# Designing a minibinder for L-rhamnose mutarotase

The target is L-rhamnose mutarotase from Propionibacteriaceae.

Target sequence: MPRYCLRGQVRPDQVAEYRRVHTEVWPEMLAALRDAGWHDYSLYVGDDGVLVGFVSTDAGDDLDAIQRRVQGPVNDRWQRSVAALFASEGAPDQAWQVLPEVFHLD

Starting binder: MKEIILQLLRVRHKFFQYVEDDKLANKVEKEFKRLLYLAQNTSGSEEEDERIRKQAEKFIAKTKKIIEILIARKAAQ

Folding the sequences together gives this model.
Amino acid sequence: MPRYCLRGQVRPDQVAEYRRVHTEVWPEMLAALRDAGWHDYSLYVGDDGVLVGFVSTDAGDDLDAIQRRVQGPVNDRWQRSVAALFASEGAPDQAWQVLPEVFHLD
Amino acid sequence: MKEIILQLLRVRHKFFQYVEDDKLANKVEKEFKRLLYLAQNTSGSEEEDERIRKQAEKFIAKTKKIIEILIARKAAQ
Repeated sequence: MPRYCLRGQVRPDQVAEYRRVHTEVWPEMLAALRDAGWHDYSLYVGDDGVLVGFVSTDAGDDLDAIQRRVQGPVNDRWQRSVAALFASEGAPDQAWQVLPEVFHLD
Repeated sequence: MKEIILQLLRVRHKFFQYVEDDKLANKVEKEFKRLLYLAQNTSGSEEEDERIRKQAEKFIAKTKKIIEILIARKAAQ
């Protein structure tokens, strides 16, 4: 299964709120992610706001495919609901930097 | 000012969970962005801070009432 490493940045003064909102992600947002093919999706944030995500896809998918499939009214509302926690303009899920894998151990 | 910024962020997050009307969503987001900008970029004077806080408190109270209506409408479906 393809696996991707995503890097983003939360405003350092908003890290606590970022953590809080992710303790109660909307059930409809969880469903949208699952239906779009986001597997083993984990998000990590440091106290300095460095945000790291890992996500796997089905063998026939890639990151672009699952990002395209999750688009819709639920995702639009979620991204708008958290956008102010980030310094960048626009939807946070459009600001991910994809990091290449440099090592893997089975 | 940090407390009012947190209240603005929290009410916005809850609002977007329930809003379905695009015109309402855009109107509330525009006012949220305006107030957040003022709170984050205040000069720090007591007069300016109090004016910003009063506007934000009014917006938060109004938006909480809107959220209550939206929740009630969803529960009736």

All structures and binding effects here are model predictions, so experiments might show something different.

## Charged residues of the interface

Q: Round 1 tries N26D and Q40R in binder helix 2. N26 hydrogen-bonds to target R80, and Q40 grazes target R11. Would binding suffer?

A: No, predicted binding improves, and this variant becomes the incumbent, the design that subsequent changes build on. D26 forms a salt bridge with target R80. R40 rests against target R11 despite their like charges and hydrogen-bonds to the backbone of target A84. Either change could account for the gain.

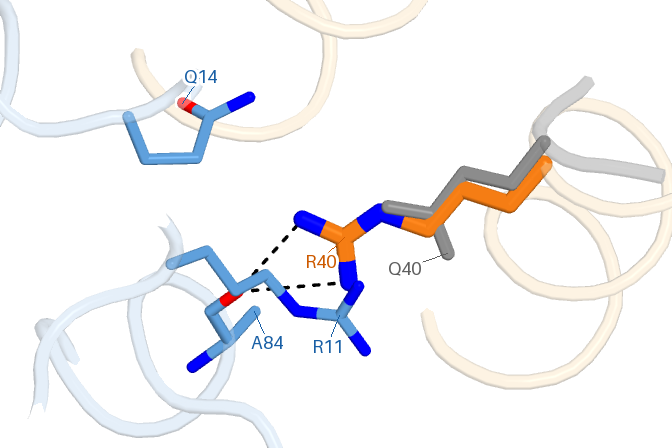
Q40R near target R11, Q14 and A84, with the old side chain gray, the new one orange and target residues blue. Only one of the repeated predictions is pictured each time, with dashes for its possible hydrogen bonds; the text counts only contacts that most of the models share.

Q: Round 2 tries L6F and R10H in helix 1. L6 lies against target E17, while R10 salt-bridges to E17 and contacts target R20. Would these changes make binding worse or better?

A: Far worse, by prediction. F6 still touches target E17 and H10 hydrogen-bonds to target R20, but the salt bridge disappears. Mostly neutral histidine is probably a poor substitute beside glutamate, though F6 may contribute.

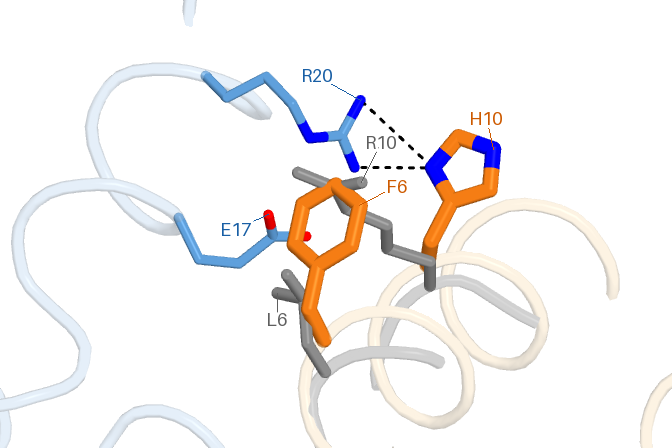
R10H and L6F beside target E17 and R20.

Q: Round 3 pairs Y18W in helix 1 with E47K in helix 3. Y18 only brushes target R77, and E47 has no lasting target contact. Would this variant lose grip?

A: No, its modelled grip tightens, and both changes carry forward. Neither new residue engages the target any more closely. Elsewhere, binder L9 reaches target Q14, binder F32 leaves target A84, and binder K74 loses its salt bridge to target E28. These contacts do not explain the gain.

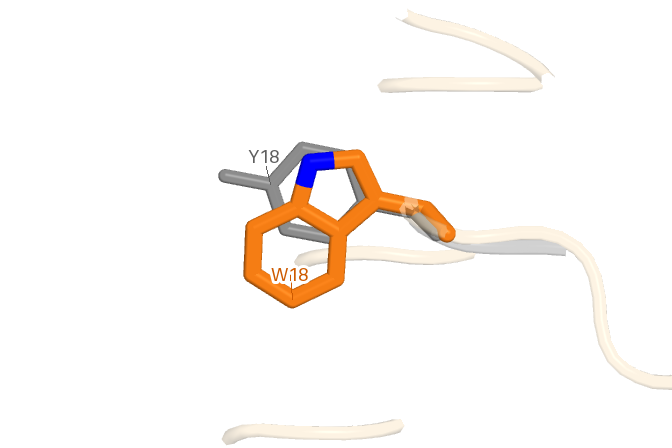
Y18W, with no target residue near enough to draw.

## The target helix from R77 to L85

Q: Round 4 tries F16D in helix 1 and A25R in helix 2. F16 nestles against target R77, R80 and S81, with a backbone hydrogen bond to R77. A25 skims target R80. Would the pair be worth keeping?

A: No, predicted binding declines sharply. The binder cannot be placed reliably, so its new contacts are unknown. Losing the ring's packing surface and adding positive charge near target arginines are both plausible causes.

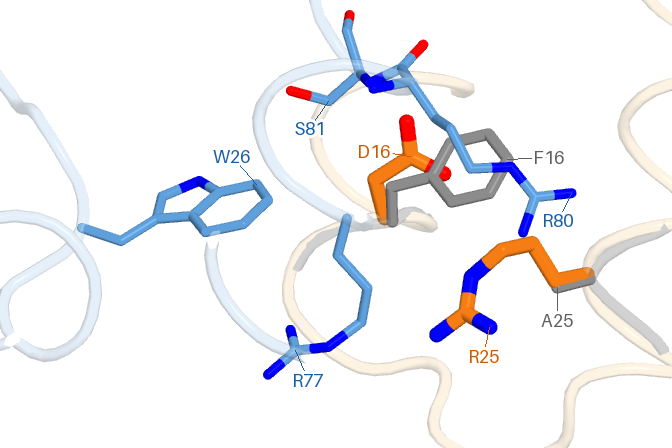
F16D and A25R laid onto the incumbent's pose, with target W26, R77, R80 and S81.

Q: Binder R12, in helix 1, hydrogen-bonds to the backbone of target R80. What happens to binding with R12L in round 5?

A: It is predicted to improve, and L12 joins the incumbent. Leucine only grazes target R80, while binder F32 regains target A84 and binder L9 leaves target Q14. Removing positive charge near R80 may be worth more than the lost hydrogen bond.

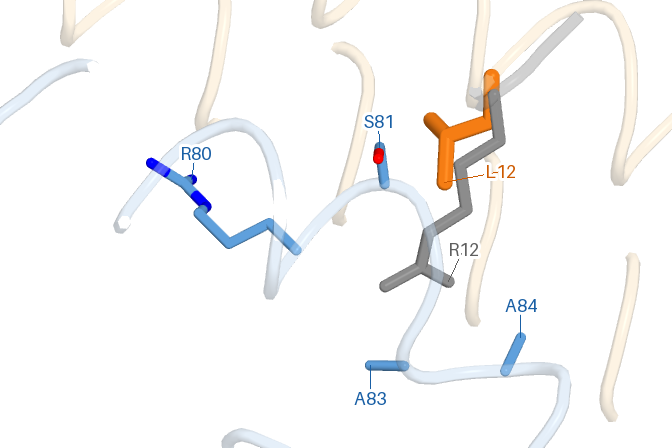
R12L beside target R80, S81, A83 and A84.

Q: Round 6 tries R40Q and K62E. Binder R40 contacts target R11 and the backbone of target A84, while K62, in helix 3, has no stable partner on the target. Does this cost any binding?

A: Yes, the computed loss is large. Neither new residue holds a target contact, and binder L9 slips off target A84. Losing the long reach of R40 is a likely cause, although an indirect effect of K62E remains possible.

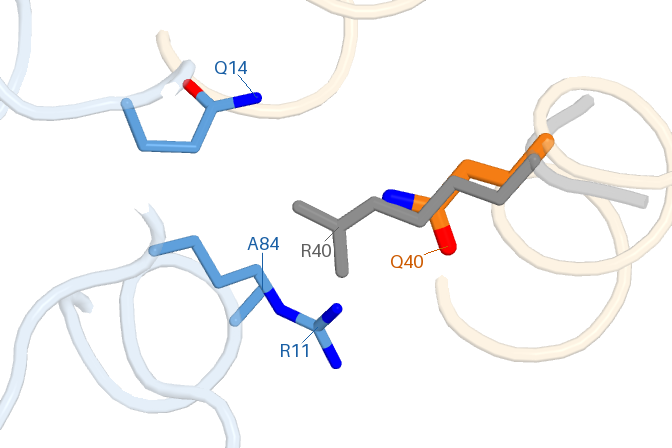
R40Q near target R11, Q14 and A84.

Q: Round 7 tries L9F in helix 1, where L9 sits against target A84 and L85. Would binding suffer?

A: Yes, predicted binding suffers. F9 keeps both contacts and adds target Q14 and E17. However, binder R10 loses its packing and salt bridge with E17, and binder H13 switches its hydrogen bond from target S81 to target W26. The bulkier ring seems to displace useful polar interactions.

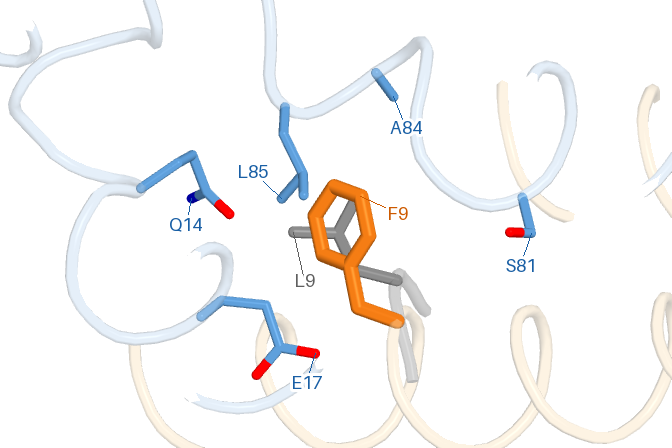
L9F among target Q14, E17, S81, A84 and L85.

Q: Round 8 combines L9F with L12V. In the incumbent, L9 contacts target A84 and L85, and L12 lightly touches target R80. Would binding be worse or better?

A: Much worse, the model predicts. F9 again reaches target Q14 and E17, binder R10 again loses E17, and binder H13 gains a hydrogen bond to target W26. V12 makes no lasting contact. The steeper decline than with L9F alone implicates valine, which is shorter than leucine and less suited to a helix.

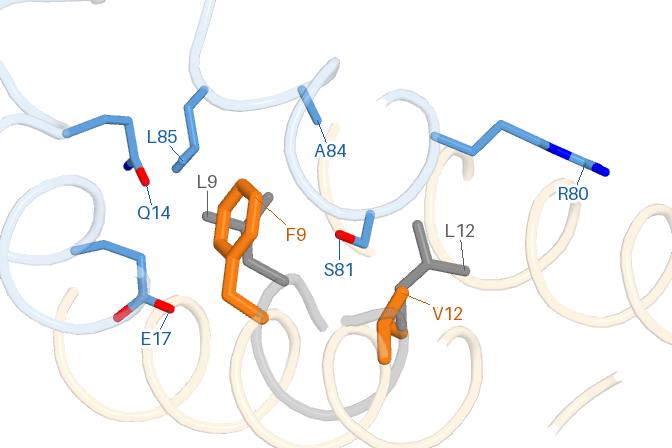
L9F and L12V with target Q14, E17, R80, S81, A84 and L85.

## Around target W26 and R77

Q: Round 9 tries H13A and A25L. H13, in helix 1, fits among target V21, W26, W78 and S81 and hydrogen-bonds to S81. A25 just reaches target R80. Would these changes be worth keeping?

A: No, computed binding falls steeply. A13 merely brushes target W26 and S81. L25 meets target R77, and binder E20 gains a salt bridge to it. These additions probably cannot replace a ring that both fills a hollow and supplies a hydrogen bond.

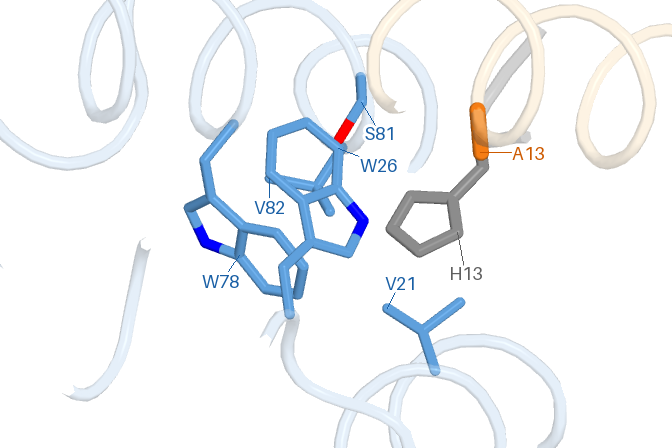
H13A among target V21, W26, W78, S81 and V82.

Q: Round 10 tries F16Y and V19W. In the incumbent, F16 lies against target W26, R77, R80 and S81, and loop residue V19 grazes target R77. What happens to binding?

A: It gets far weaker in the prediction. Both new residues make the same contacts as the old ones, leaving the decline unexplained. Either the added hydroxyl or the bulkier loop residue might fit poorly.

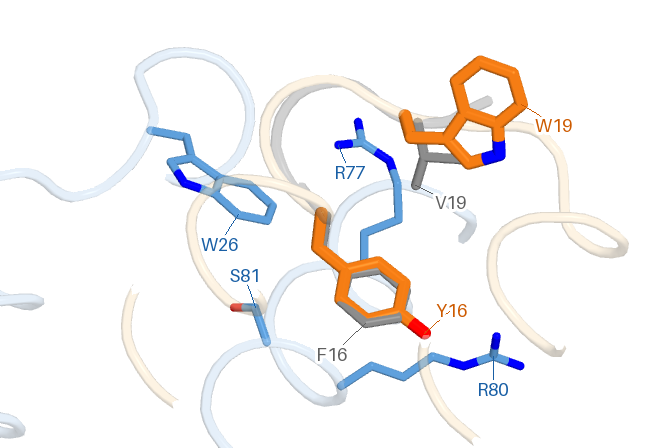
F16Y and V19W with target W26, R77, R80 and S81.

Q: Round 11 tries A25Q and F32Y in helix 2. A25 skims target R80, and F32 rests on target A84. Does the pair cost any binding?

A: Yes, some predicted binding is lost. Q25 hydrogen-bonds to target R80, Y32 stays on target A84, and binder E20 gains packing and a salt bridge with target R77. The contacts offer no clear cause, though new polar interactions do not always repay the cost of shedding water.

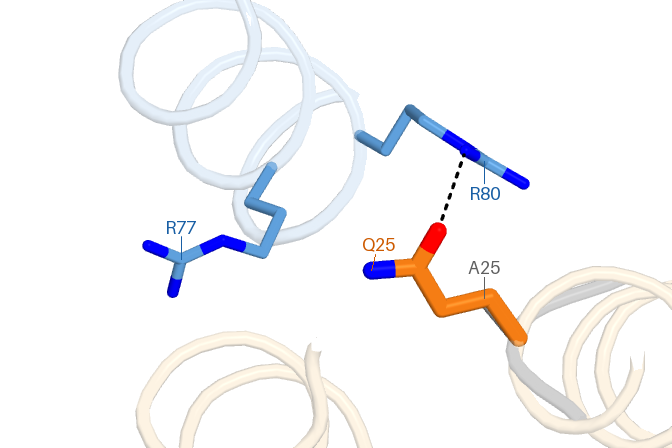
A25Q beside target R77 and R80.

Q: Round 12 tries Q17M and R40W. Q17, in helix 1, touches target W26 and makes a backbone hydrogen bond to target R77. R40 engages target R11 and A84. Would this variant lose grip?

A: Yes, its modelled grip loosens. M17 preserves both contacts. W40 still leans on target R11 but lacks the hydrogen bond to A84, and binder L9 also loses A84. That points toward position 40, without clearing M17.

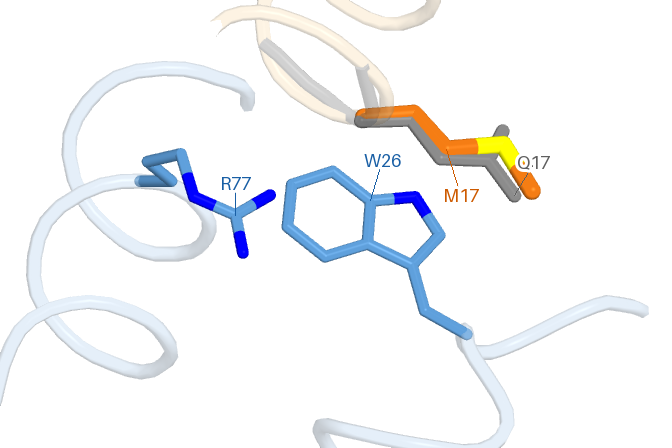
Q17M beside target W26 and R77.

## Around target R80 and S81

Q: Round 13 tries E29R in helix 2, where E29 forms a salt bridge with target R80. Would binding suffer?

A: Yes, predicted binding suffers greatly. R29 lies against target R80, putting two positive charges together. Exchanging attraction for repulsion is the likely reason.

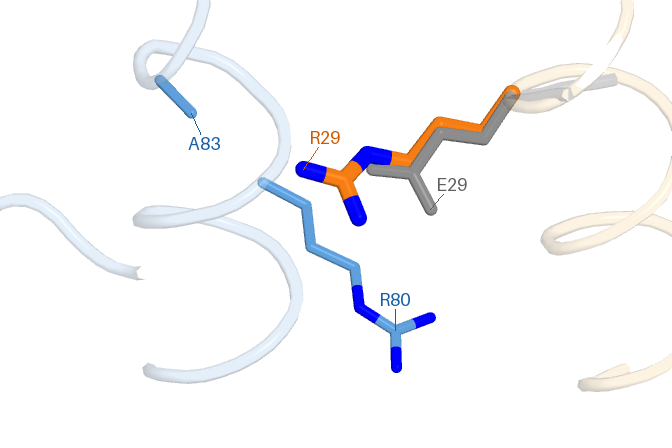
E29R beside target R80 and A83.

Q: Round 14 tries F16W alone. Binder F16 contacts target W26, R77, R80 and S81. Would tryptophan make binding worse or better?

A: Worse, as computed. W16 keeps the same partners and the backbone hydrogen bond to target R77, so no missing contact explains the decline. The larger ring may simply match this space less well.

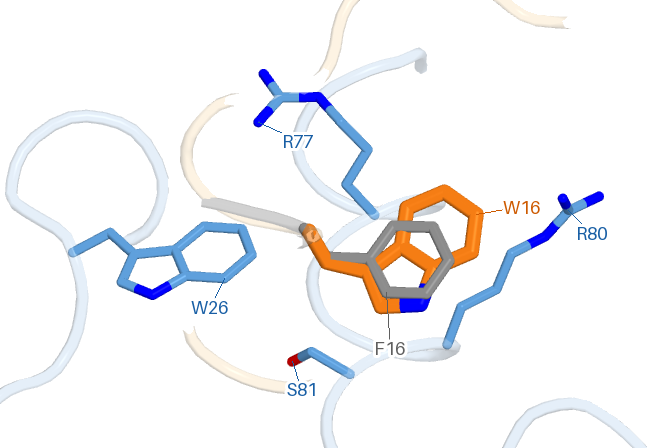
F16W among target W26, R77, R80 and S81.

Q: Round 15 tries F16T and L36I. F16 occupies that same target patch, while L36, in helix 2, brushes target A84. Would the binder lose grip?

A: Yes, its predicted grip loosens drastically. T16 retains target S81 and the backbone hydrogen bond but no longer packs against target W26, R77 or R80. I36 falls out of steady contact. Threonine is probably too small for the patch, though both changes may matter.

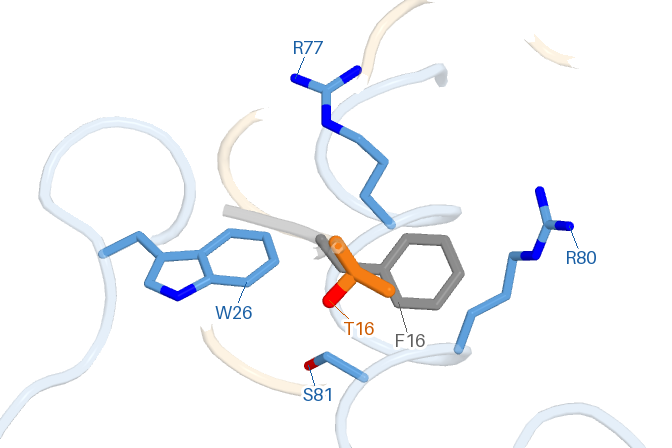
F16T with target W26, R77, R80 and S81.

Q: Round 16 tries F16M and R40L. F16 spans target W26, R77, R80 and S81, and R40 reaches target R11 and A84. Would this pair be worth keeping?

A: No, predicted binding declines. M16 keeps the packing partners but loses the backbone hydrogen bond, and L40 disengages. Binder E20 gains a backbone hydrogen bond to target R77, binder D22 a salt bridge to R77, and binder E29 packing against target R80. These apparently fail to offset the losses.

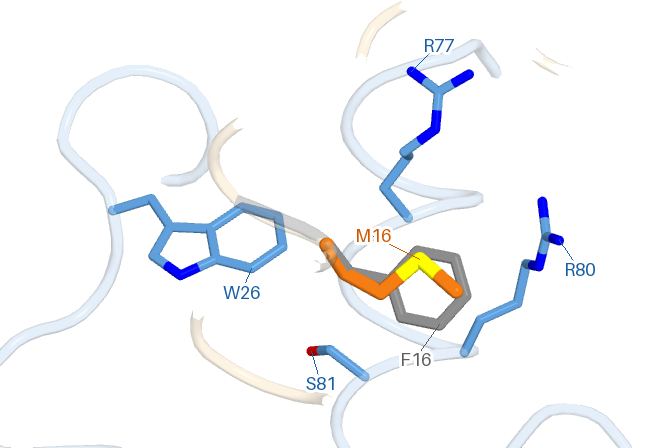
F16M with target W26, R77, R80 and S81.

## The whole interface

The best design is the incumbent from round 5, carrying R12L, Y18W, N26D, Q40R and E47K. It is predicted to bind far better than the starting binder, and its interface is modelled with confidence.

Final binder: MKEIILQLLRVLHKFFQWVEDDKLADKVEKEFKRLLYLARNTSGSEKEDERIRKQAEKFIAKTKKIIEILIARKAAQ

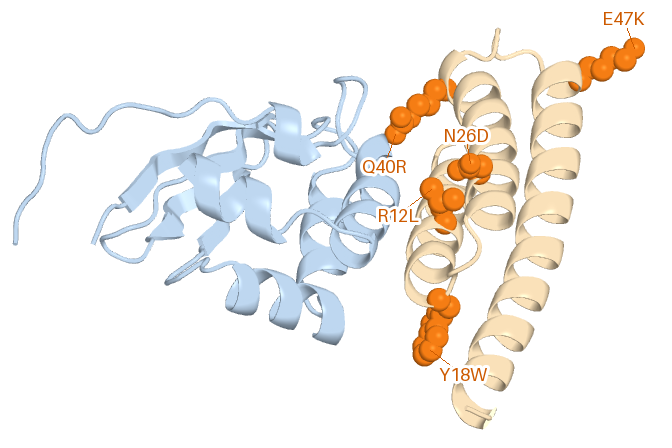
The final complex, with the target pale blue, the binder pale orange and side chains that differ from the start as orange spheres.

In binder helix 1, the predictions favor closely fitting side chains: H13 among target V21, W26, W78 and S81, F16 beside it, and L9 on target A84 and L85. R10 supplies positive charge for target E17, and Q17 contacts target W26 and R77. Leucine is preferred to arginine at position 12.

In helix 2, they favor acidic D26 and E29 facing target R80, F32 on target A84, and a long hydrogen-bond donor, R40, reaching the A84 backbone. The evidence is clearest at binder positions 9, 12, 16 and 29, each changed alone. The other preferences are inferred from paired changes, and the joint benefit of W18 and K47 remains unexplained.

The predictions argue against positive charge near target R80, larger rings at binder positions 9 or 16, and small side chains at 13 or 16. They also disfavor gaining new contacts at the expense of the salt bridge to target E17.